Interviewer: What is the target, and where does the binder sit on it?

Designer: It is a DUF4254 domain-containing protein from Bacteroidota. The site is a mostly helical surface, with a hydrophobic patch bordered by charged side chains, and the binder is a 71-residue minibinder. All structures and binding outcomes here are computational estimates, and none has been measured.

Interviewer: The target sequence is: MYLHEEGKNDPLSSEPLQQKAMEILRLVRALHDAAQADDTDLTEDTELMMEREALDILMGNALLIPGKIRANIQVEAYWLRMENAVLIKRAAMEIQSMVHQLLFRHPDWQDYADMIIEEVEQFRGLFINWVGRFDSSIDPDDGWGLFDRNT

The binder starts as: MDFSIFSREDRRLVLLTAARRAVRRFAATGDEEILEEAERLIDEVVAVDPSAEELAAELRRELEEARRRRR

Backbone model:
Amino acid sequence: MYLHEEGKNDPLSSEPLQQKAMEILRLVRALHDAAQADDTDLTEDTELMMEREALDILMGNALLIPGKIRANIQVEAYWLRMENAVLIKRAAMEIQSMVHQLLFRHPDWQDYADMIIEEVEQFRGLFINWVGRFDSSIDPDDGWGLFDRNT
Amino acid sequence: MDFSIFSREDRRLVLLTAARRAVRRFAATGDEEILEEAERLIDEVVAVDPSAEELAAELRRELEEARRRRR
């Protein structure tokens, strides 16, 4: 990854949606690291693998969001921007769902899970504004028949 | 909230996030216990990271503005 794209000349460095996405990613990573430090001995085989897999899925969703936001600024077609937006929305909702599932093994993490859920709710507000900036008049037919131009 | 489960570096991030959350919750509810929590968390952010003084000052201004609106 090239750091200057996240620096002074990166168009997303001042985009509130991307800033919040990166905050969520860092919080998810912090939780991922804390969960690994807490797993010590008796769950080494099955339970550790299942929790690690759940945490990896959570991480994957948190990583997908800033990547799709960045990909979105390189496309002009409205339908493509909306497809990326749907994937971002799904990942954000899955973060909320997956962090809730971790409470079955870590009920003492309730406050932290609630914090991440609330951060995703803040992201949703920013997401709505961001999607509202897409230009729906730029909607060329791509020839795959999903968005018929005679409608 | 128990911050001891996080590494030192991650604790800074989690504390700042928790402080922002507490300020928002106080602004929405006016709950004095949340006000005290917000003040504690902002102080802890600076204690962990002295370079965050400008951010802490911004959060304190937001907190005071919220208090003023509820008087």

What happens with histidine in place of Asp10 and valine in place of Leu13, both in the binder's first helix?

Designer: Predicted affinity rises. Asp10 lies against target Ala30, near the like charge of Asp33. Histidine keeps that packing, reaches target Arg29 and hydrogen-bonds to Asp33. Val13 still touches target Arg26 but loses Leu27. Trading repulsion for a hydrogen bond plausibly helps, though the replacements cannot be credited separately. Both enter the parent sequence, on which new designs are built.

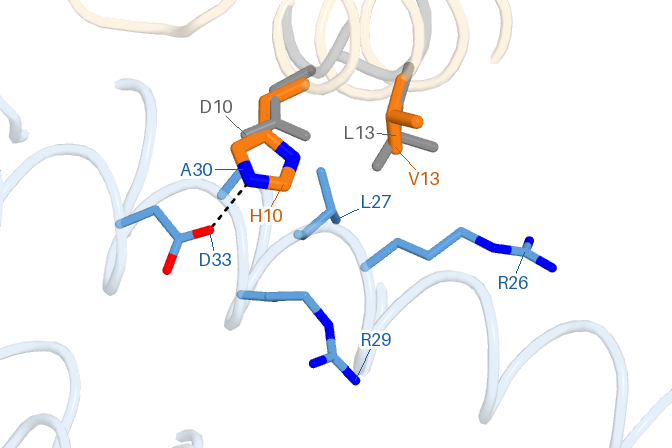
Histidine in place of Asp10 and valine in place of Leu13, old side chains gray and new orange, with target Arg26, Ala30 and Asp33 in blue. Each close-up shows one of several predicted models, with close polar atoms joined by dashes; the text counts only contacts that most of the models share.

Interviewer: And tryptophan in place of Phe6, in the binder's opening loop?

Designer: It comes out far behind in the prediction. Phe6 nestles among target Ala30, Leu31, Ala34 and Tyr112, whereas the tryptophan design has no reliable placement. The double ring may be too bulky for that hydrophobic hollow.

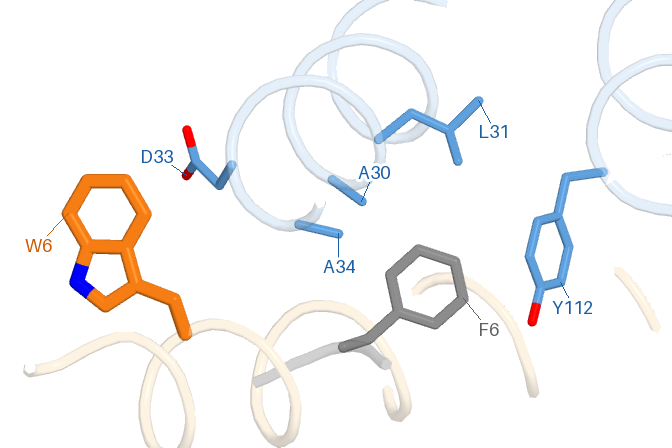
Tryptophan in place of Phe6, overlaid on the parent pose beside target Ala30, Leu31, Ala34 and Tyr112.

Interviewer: What about tyrosine in place of Phe6?

Designer: The calculation strongly disfavors it, and the binder's position becomes uncertain. Tyrosine adds only a hydroxyl, which suggests that the hollow has little tolerance for extra length or polarity.

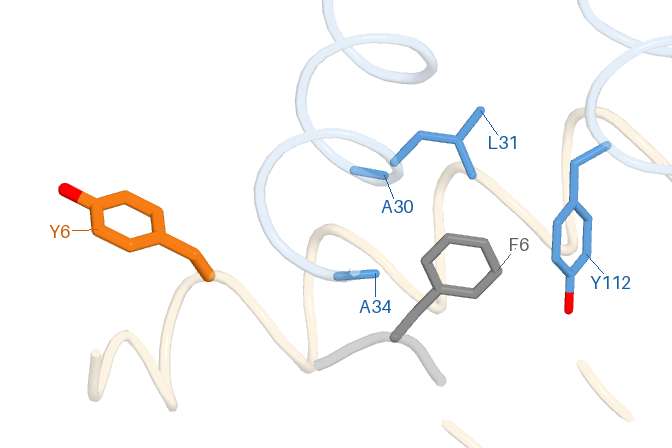
Tyrosine in place of Phe6, overlaid on the parent pose near target Leu31 and Tyr112.

Interviewer: How does the first helix take glutamine in place of His10 and histidine in place of Arg24?

Designer: Predicted affinity falls. Gln10 touches only target Ala30, losing Arg29 and the hydrogen bond to Asp33. Arg24 forms a salt bridge with target Glu119 and rests against Gln122, while the shorter, mostly neutral histidine finds no lasting partner. Either loss could matter.

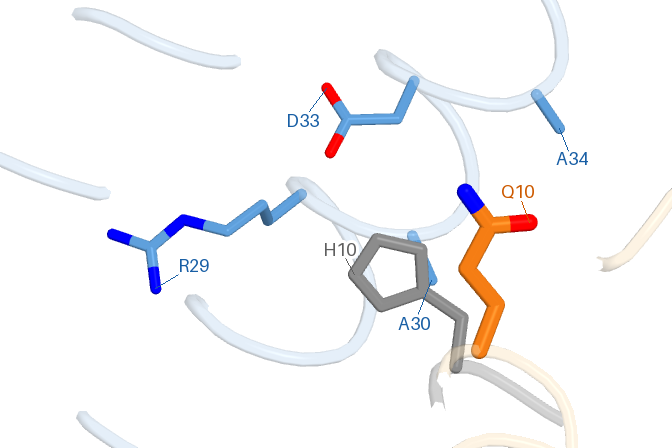
Glutamine in place of His10, with target Arg29, Ala30 and Asp33.

Interviewer: At the binder's tip, what about arginine in place of Met1 and valine in place of Asp2?

Designer: That pair is computed to be unfavorable. Met1 lies against target Asp111 and Tyr112, but arginine holds neither. Val2 meets target Trp109 and Tyr112, without Asp2's backbone hydrogen bond to the latter. That tyrosine also gains binder Val14 and loses binder Ile5. The new packing apparently fails to cover the losses.

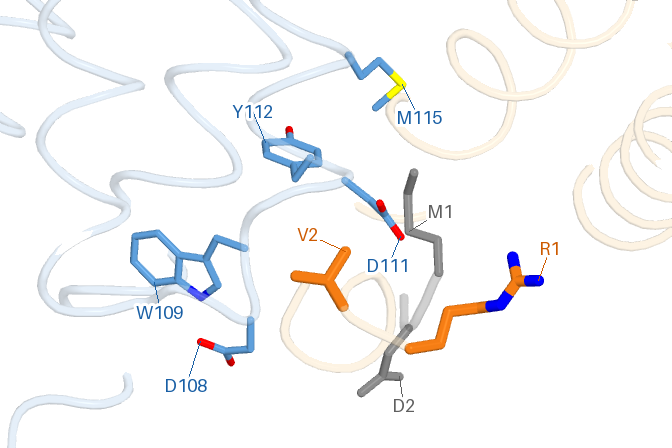
Arginine in place of Met1 and valine in place of Asp2, with target Trp109, Asp111 and Tyr112.

Interviewer: And histidine in place of Phe6, with glutamate in place of Arg20?

Designer: Predicted affinity falls sharply, with no dependable bound arrangement. Histidine brings polarity to Phe6's hydrophobic seat, while glutamate reverses the charge that pairs Arg20 with target Glu23. Both are plausible causes.

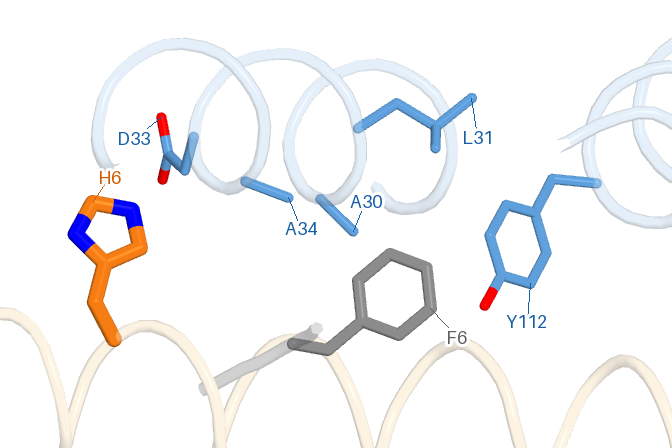
Histidine in place of Phe6, overlaid on the parent pose near target Ala30, Leu31 and Tyr112.

Interviewer: Suppose the loop has valine in place of Ile5 and tyrosine in place of Phe6.

Designer: The design is heavily disfavored by the calculation and cannot be placed reliably. Ile5 contacts target Ala34, Trp109 and Tyr112, and valine might reach less far. Tyrosine alone already causes a large drop, so valine's share is unknown.

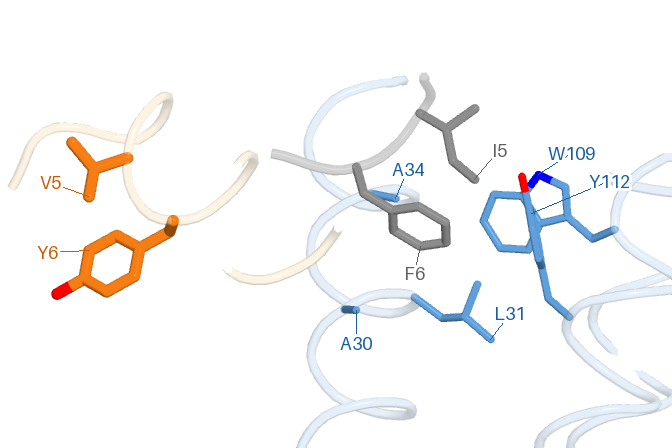
Valine in place of Ile5 and tyrosine in place of Phe6, overlaid on the parent pose near target Ala34, Trp109 and Tyr112.

Interviewer: What follows from tyrosine in place of Asp2 and leucine in place of Phe6?

Designer: A large fall in predicted affinity, and an uncertain pose. Leucine is hydrophobic but may not fill the hollow as a flat ring does. Changing Asp2 could also disturb its backbone hydrogen bond to target Tyr112.

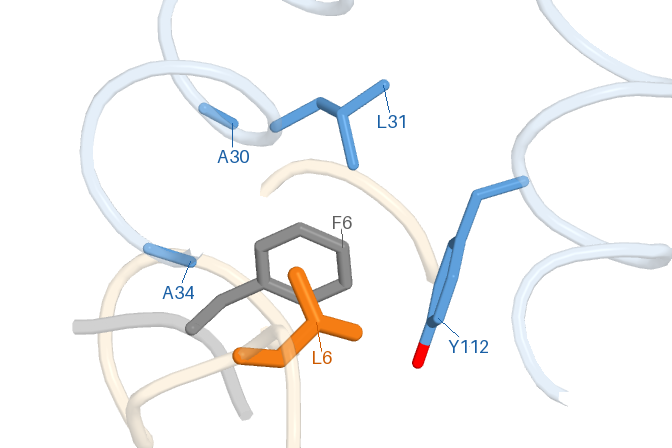
Leucine in place of Phe6, with target Ala30, Leu31, Ala34 and Tyr112.

Interviewer: How about methionine in place of His10 and tyrosine in place of Arg24?

Designer: This design comes out far behind in the prediction. Met10 retains only target Ala30, and Tyr24 loses target Glu119 and Gln122. Binder Val14 picks up target Met115, but that seems a poor exchange for a hydrogen bond and a salt bridge.

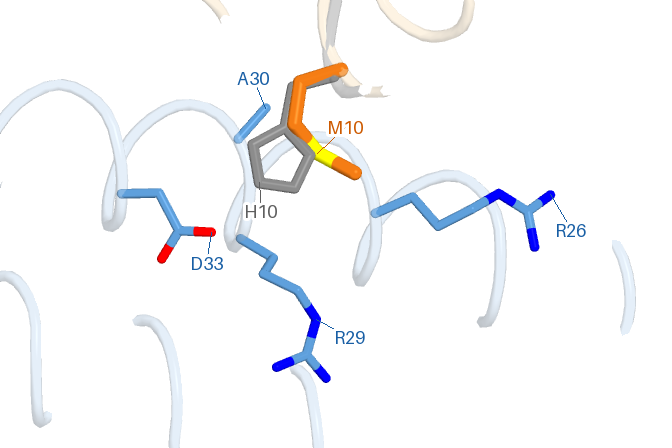
Methionine in place of His10, with target Arg29, Ala30 and Asp33.

Interviewer: And threonine in place of Phe6, alongside methionine in place of His10?

Designer: They are computed to be very unfavorable, leaving no trustworthy pose. Small, polar threonine probably underfills the hollow, and methionine cannot reproduce histidine's hydrogen bond to target Asp33.

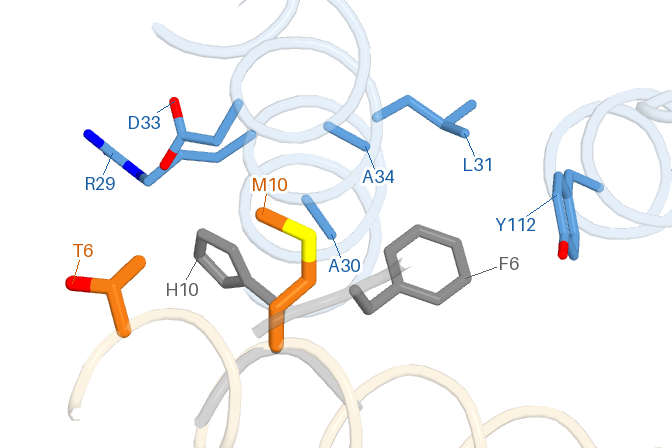
Threonine in place of Phe6 and methionine in place of His10, overlaid on the parent pose near target Ala30, Asp33 and Tyr112.

Interviewer: What does glycine in place of Ala18 do in the first helix?

Designer: Predicted affinity is essentially unchanged, and the parent sequence keeps alanine. Either residue only grazes target Met115. Elsewhere, binder Glu9 approaches the like charge of target Asp33, and binder Arg24 loses target Glu119 and Gln122. Those changes look costly, so the contacts do not explain the even result.

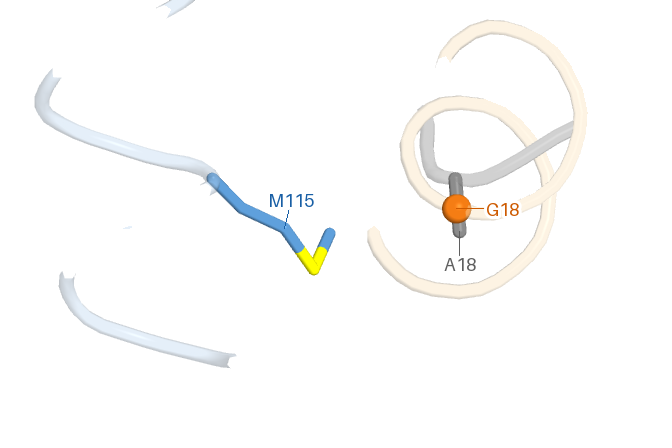
Glycine in place of Ala18, with target Met115.

Interviewer: And leucine in place of Ile5, with tyrosine in place of Phe6?

Designer: Predicted affinity falls steeply. No convincing complex emerges, so it is unclear whether leucine could keep isoleucine's packing around target Trp109. The result matches the other designs carrying Tyr6 and says little about leucine itself.

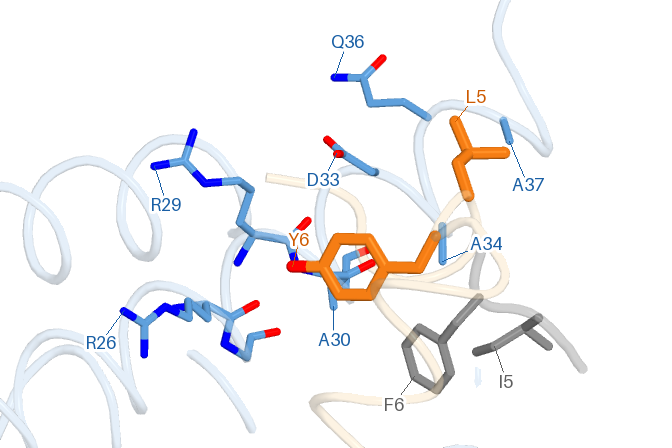
Leucine in place of Ile5 and tyrosine in place of Phe6, overlaid on the parent pose near target Ala30, Leu31 and Ala34.

Interviewer: What about proline in place of Arg12, early in the first helix?

Designer: It comes out ahead in the prediction and joins the parent sequence. Neither residue has a steady target contact, and binder Phe6 loses target Ala34, so the contacts offer no explanation. Proline can suit a helix's first turn, and it may help fix the backbone's shape here.

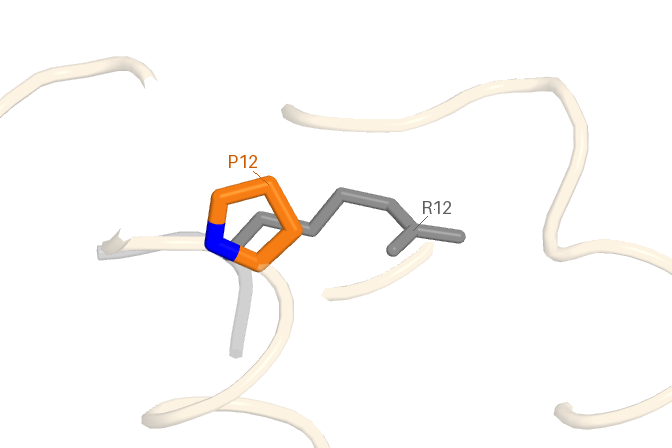
Proline in place of Arg12, with no target residue close enough to draw.

Interviewer: How do asparagine in place of Asp2 and tyrosine in place of Arg20 fare?

Designer: The calculation strongly disfavors them, and the binder adopts a different pose. Asn2 loses the backbone hydrogen bond to target Tyr112. Tyr20 gives up the salt bridge to target Glu23, instead hydrogen-bonding to target Arg29 and touching Met59 and Leu63. These contacts apparently do not compensate for leaving the earlier arrangement.

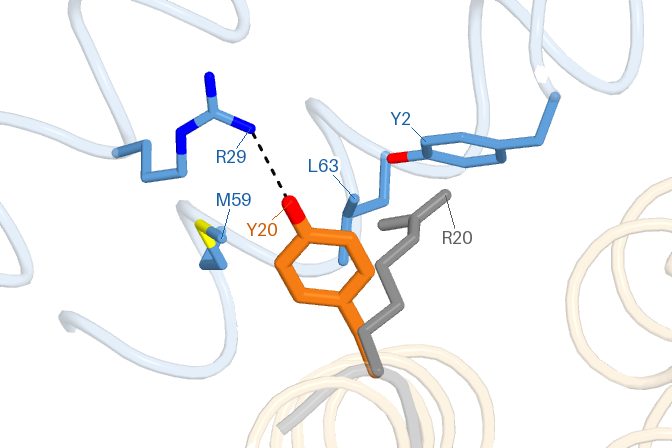
Tyrosine in place of Arg20, with the old binder overlaid on the new pose near target Arg29, Met59 and Leu63.

Interviewer: And leucine in place of His10, with arginine in place of Ala18?

Designer: Predicted affinity falls a long way, and the placement is unreliable. Leucine's side chain cannot hydrogen-bond to target Asp33, while a long, charged arginine may crowd target Met115, which alanine just brushes.

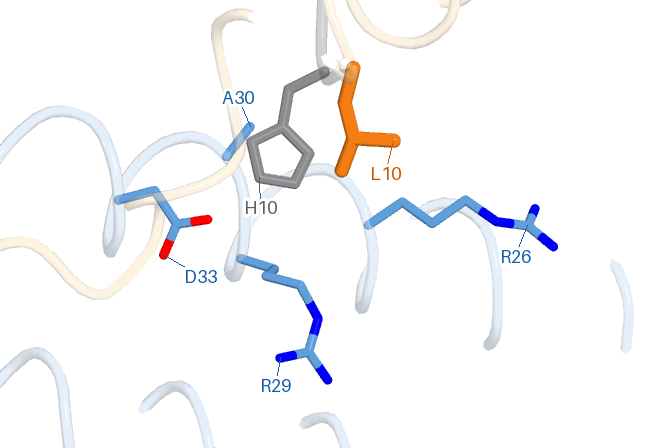
Leucine in place of His10, overlaid on the parent pose near target Arg29, Ala30 and Asp33.

Interviewer: What about aspartate in place of Glu9 and glutamate in place of Val14?

Designer: The pair is computed to be highly unfavorable, with no clear pose. Glu9, in the loop, has no regular partner, while Val14 lightly touches target Leu27, Ala30 and Met115. Putting a charge against that nonpolar surface is the likelier problem, though it is not isolated.

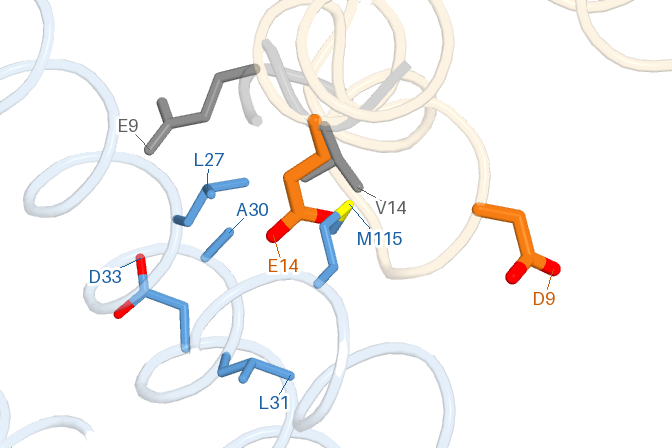
Aspartate in place of Glu9 and glutamate in place of Val14, overlaid on the parent pose near target Leu27, Asp33 and Met115.

Interviewer: And tyrosine in place of Thr17 in the first helix, with aspartate in place of Leu55 in the third?

Designer: The calculation favors this design, and both replacements enter the parent sequence. Thr17 touches target Leu27, Met115 and Glu119. Tyrosine keeps Leu27, lies against target Glu23 and Arg26, and hydrogen-bonds to that arginine, so a ring with a polar tip may suit this mixed surface. Asp55 reaches target Leu3, where Leu55 has no steady contact.

The pose also shifts. Binder Val14 gains target Tyr112, and binder Arg20 bridges to target Glu119 while nearing the positive Lys20. Binder Asp2 and Ile5 lose their contacts with target Tyr112, and binder Phe6 loses target Leu31. Neither replacement can take sole credit.

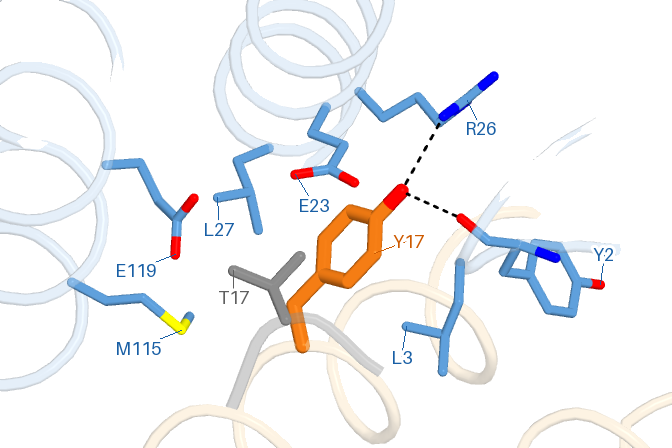
Tyrosine in place of Thr17, with target Glu23, Arg26, Leu27, Met115 and Glu119.

Interviewer: What happens with phenylalanine in place of Val14 and glutamine in place of Arg21?

Designer: The design lands far behind in the prediction, without a credible pose. Val14 now sits against target Tyr112, where a ring may not fit. Arg21 lies along target Met115 and forms a salt bridge with Glu118, which neutral glutamine cannot supply.

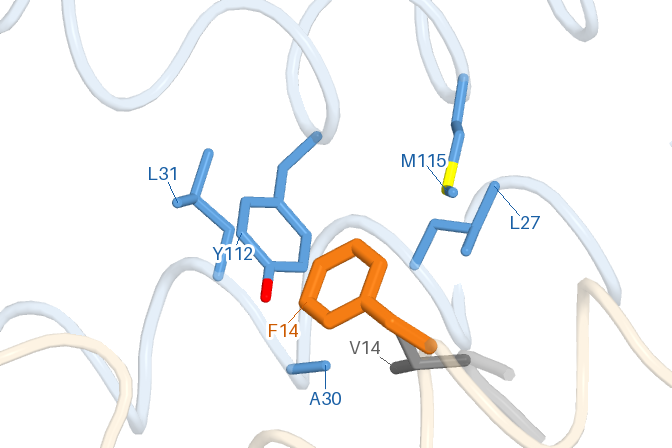
Phenylalanine in place of Val14, with target Leu27, Tyr112 and Met115.

Interviewer: And isoleucine in place of Val14, with lysine in place of Arg24?

Designer: Predicted affinity falls sharply, conservative as both look. Ile14 keeps target Tyr112 and adds Leu27 and Ala30. Lys24, however, only skims target Gln122, losing arginine's hydrogen bond there and its salt bridge to Glu119. Binder Arg20 loses its bridge to that glutamate too. Arginine's reach and forked tip may matter, or isoleucine's bulk may displace the helix.

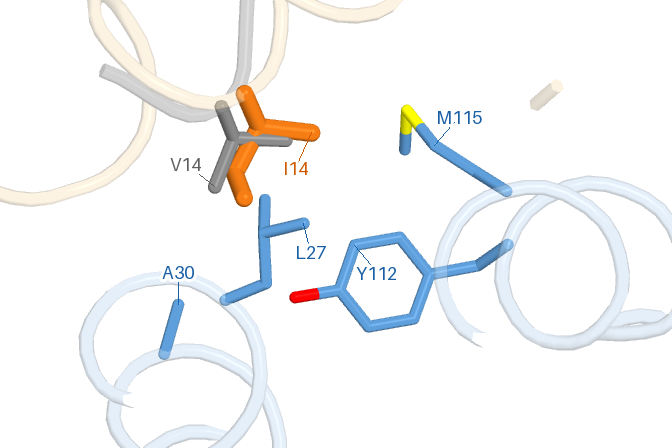
Isoleucine in place of Val14, with target Leu27, Ala30 and Tyr112.

Interviewer: Which design stands best overall?

Designer: The one carrying His10, Pro12, Val13, Tyr17 and Asp55. It comes out far ahead of the start in the prediction, with a confidently modelled interface. Its sequence is: MDFSIFSREHRPVVLLYAARRAVRRFAATGDEEILEEAERLIDEVVAVDPSAEEDAAELRRELEEARRRRR

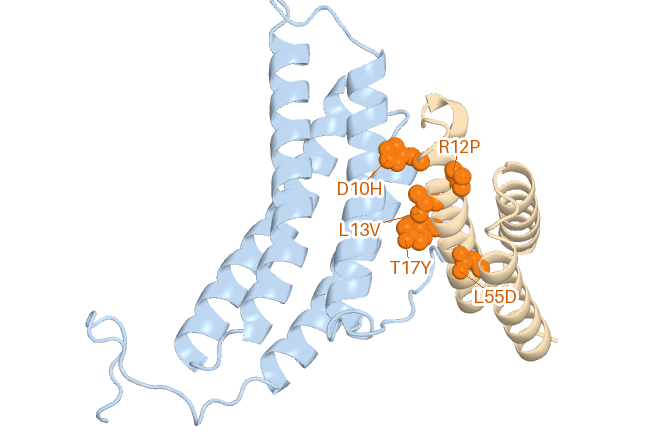
The whole final complex, target pale blue and binder pale orange, with side chains that differ from the start as orange spheres.

Interviewer: So what does this target want from a binder?

Designer: The predictions favor phenylalanine at binder position 6, against target Ala30 and Tyr112. That is the clearest preference, since tyrosine and tryptophan each cause a large drop alone. Binder Met1, Ile5 and a compact Val14 extend the nonpolar packing around target Trp109 and Tyr112.

Along the first helix, the favored design has His10 hydrogen-bonding to target Asp33, Tyr17 engaging target Arg26, and arginines at 20, 21 and 24 facing target Glu23, Glu118 and Glu119. Binder Asp55 adds a contact with target Leu3. Those preferences are less certain because they come from paired replacements, whereas Pro12 is favored on its own without a steady target contact.

The predictions argue against resizing Phe6 or making it polar and, more tentatively, against adding charge or bulk at position 14, removing the hydrogen bond at 10, or giving up those arginines.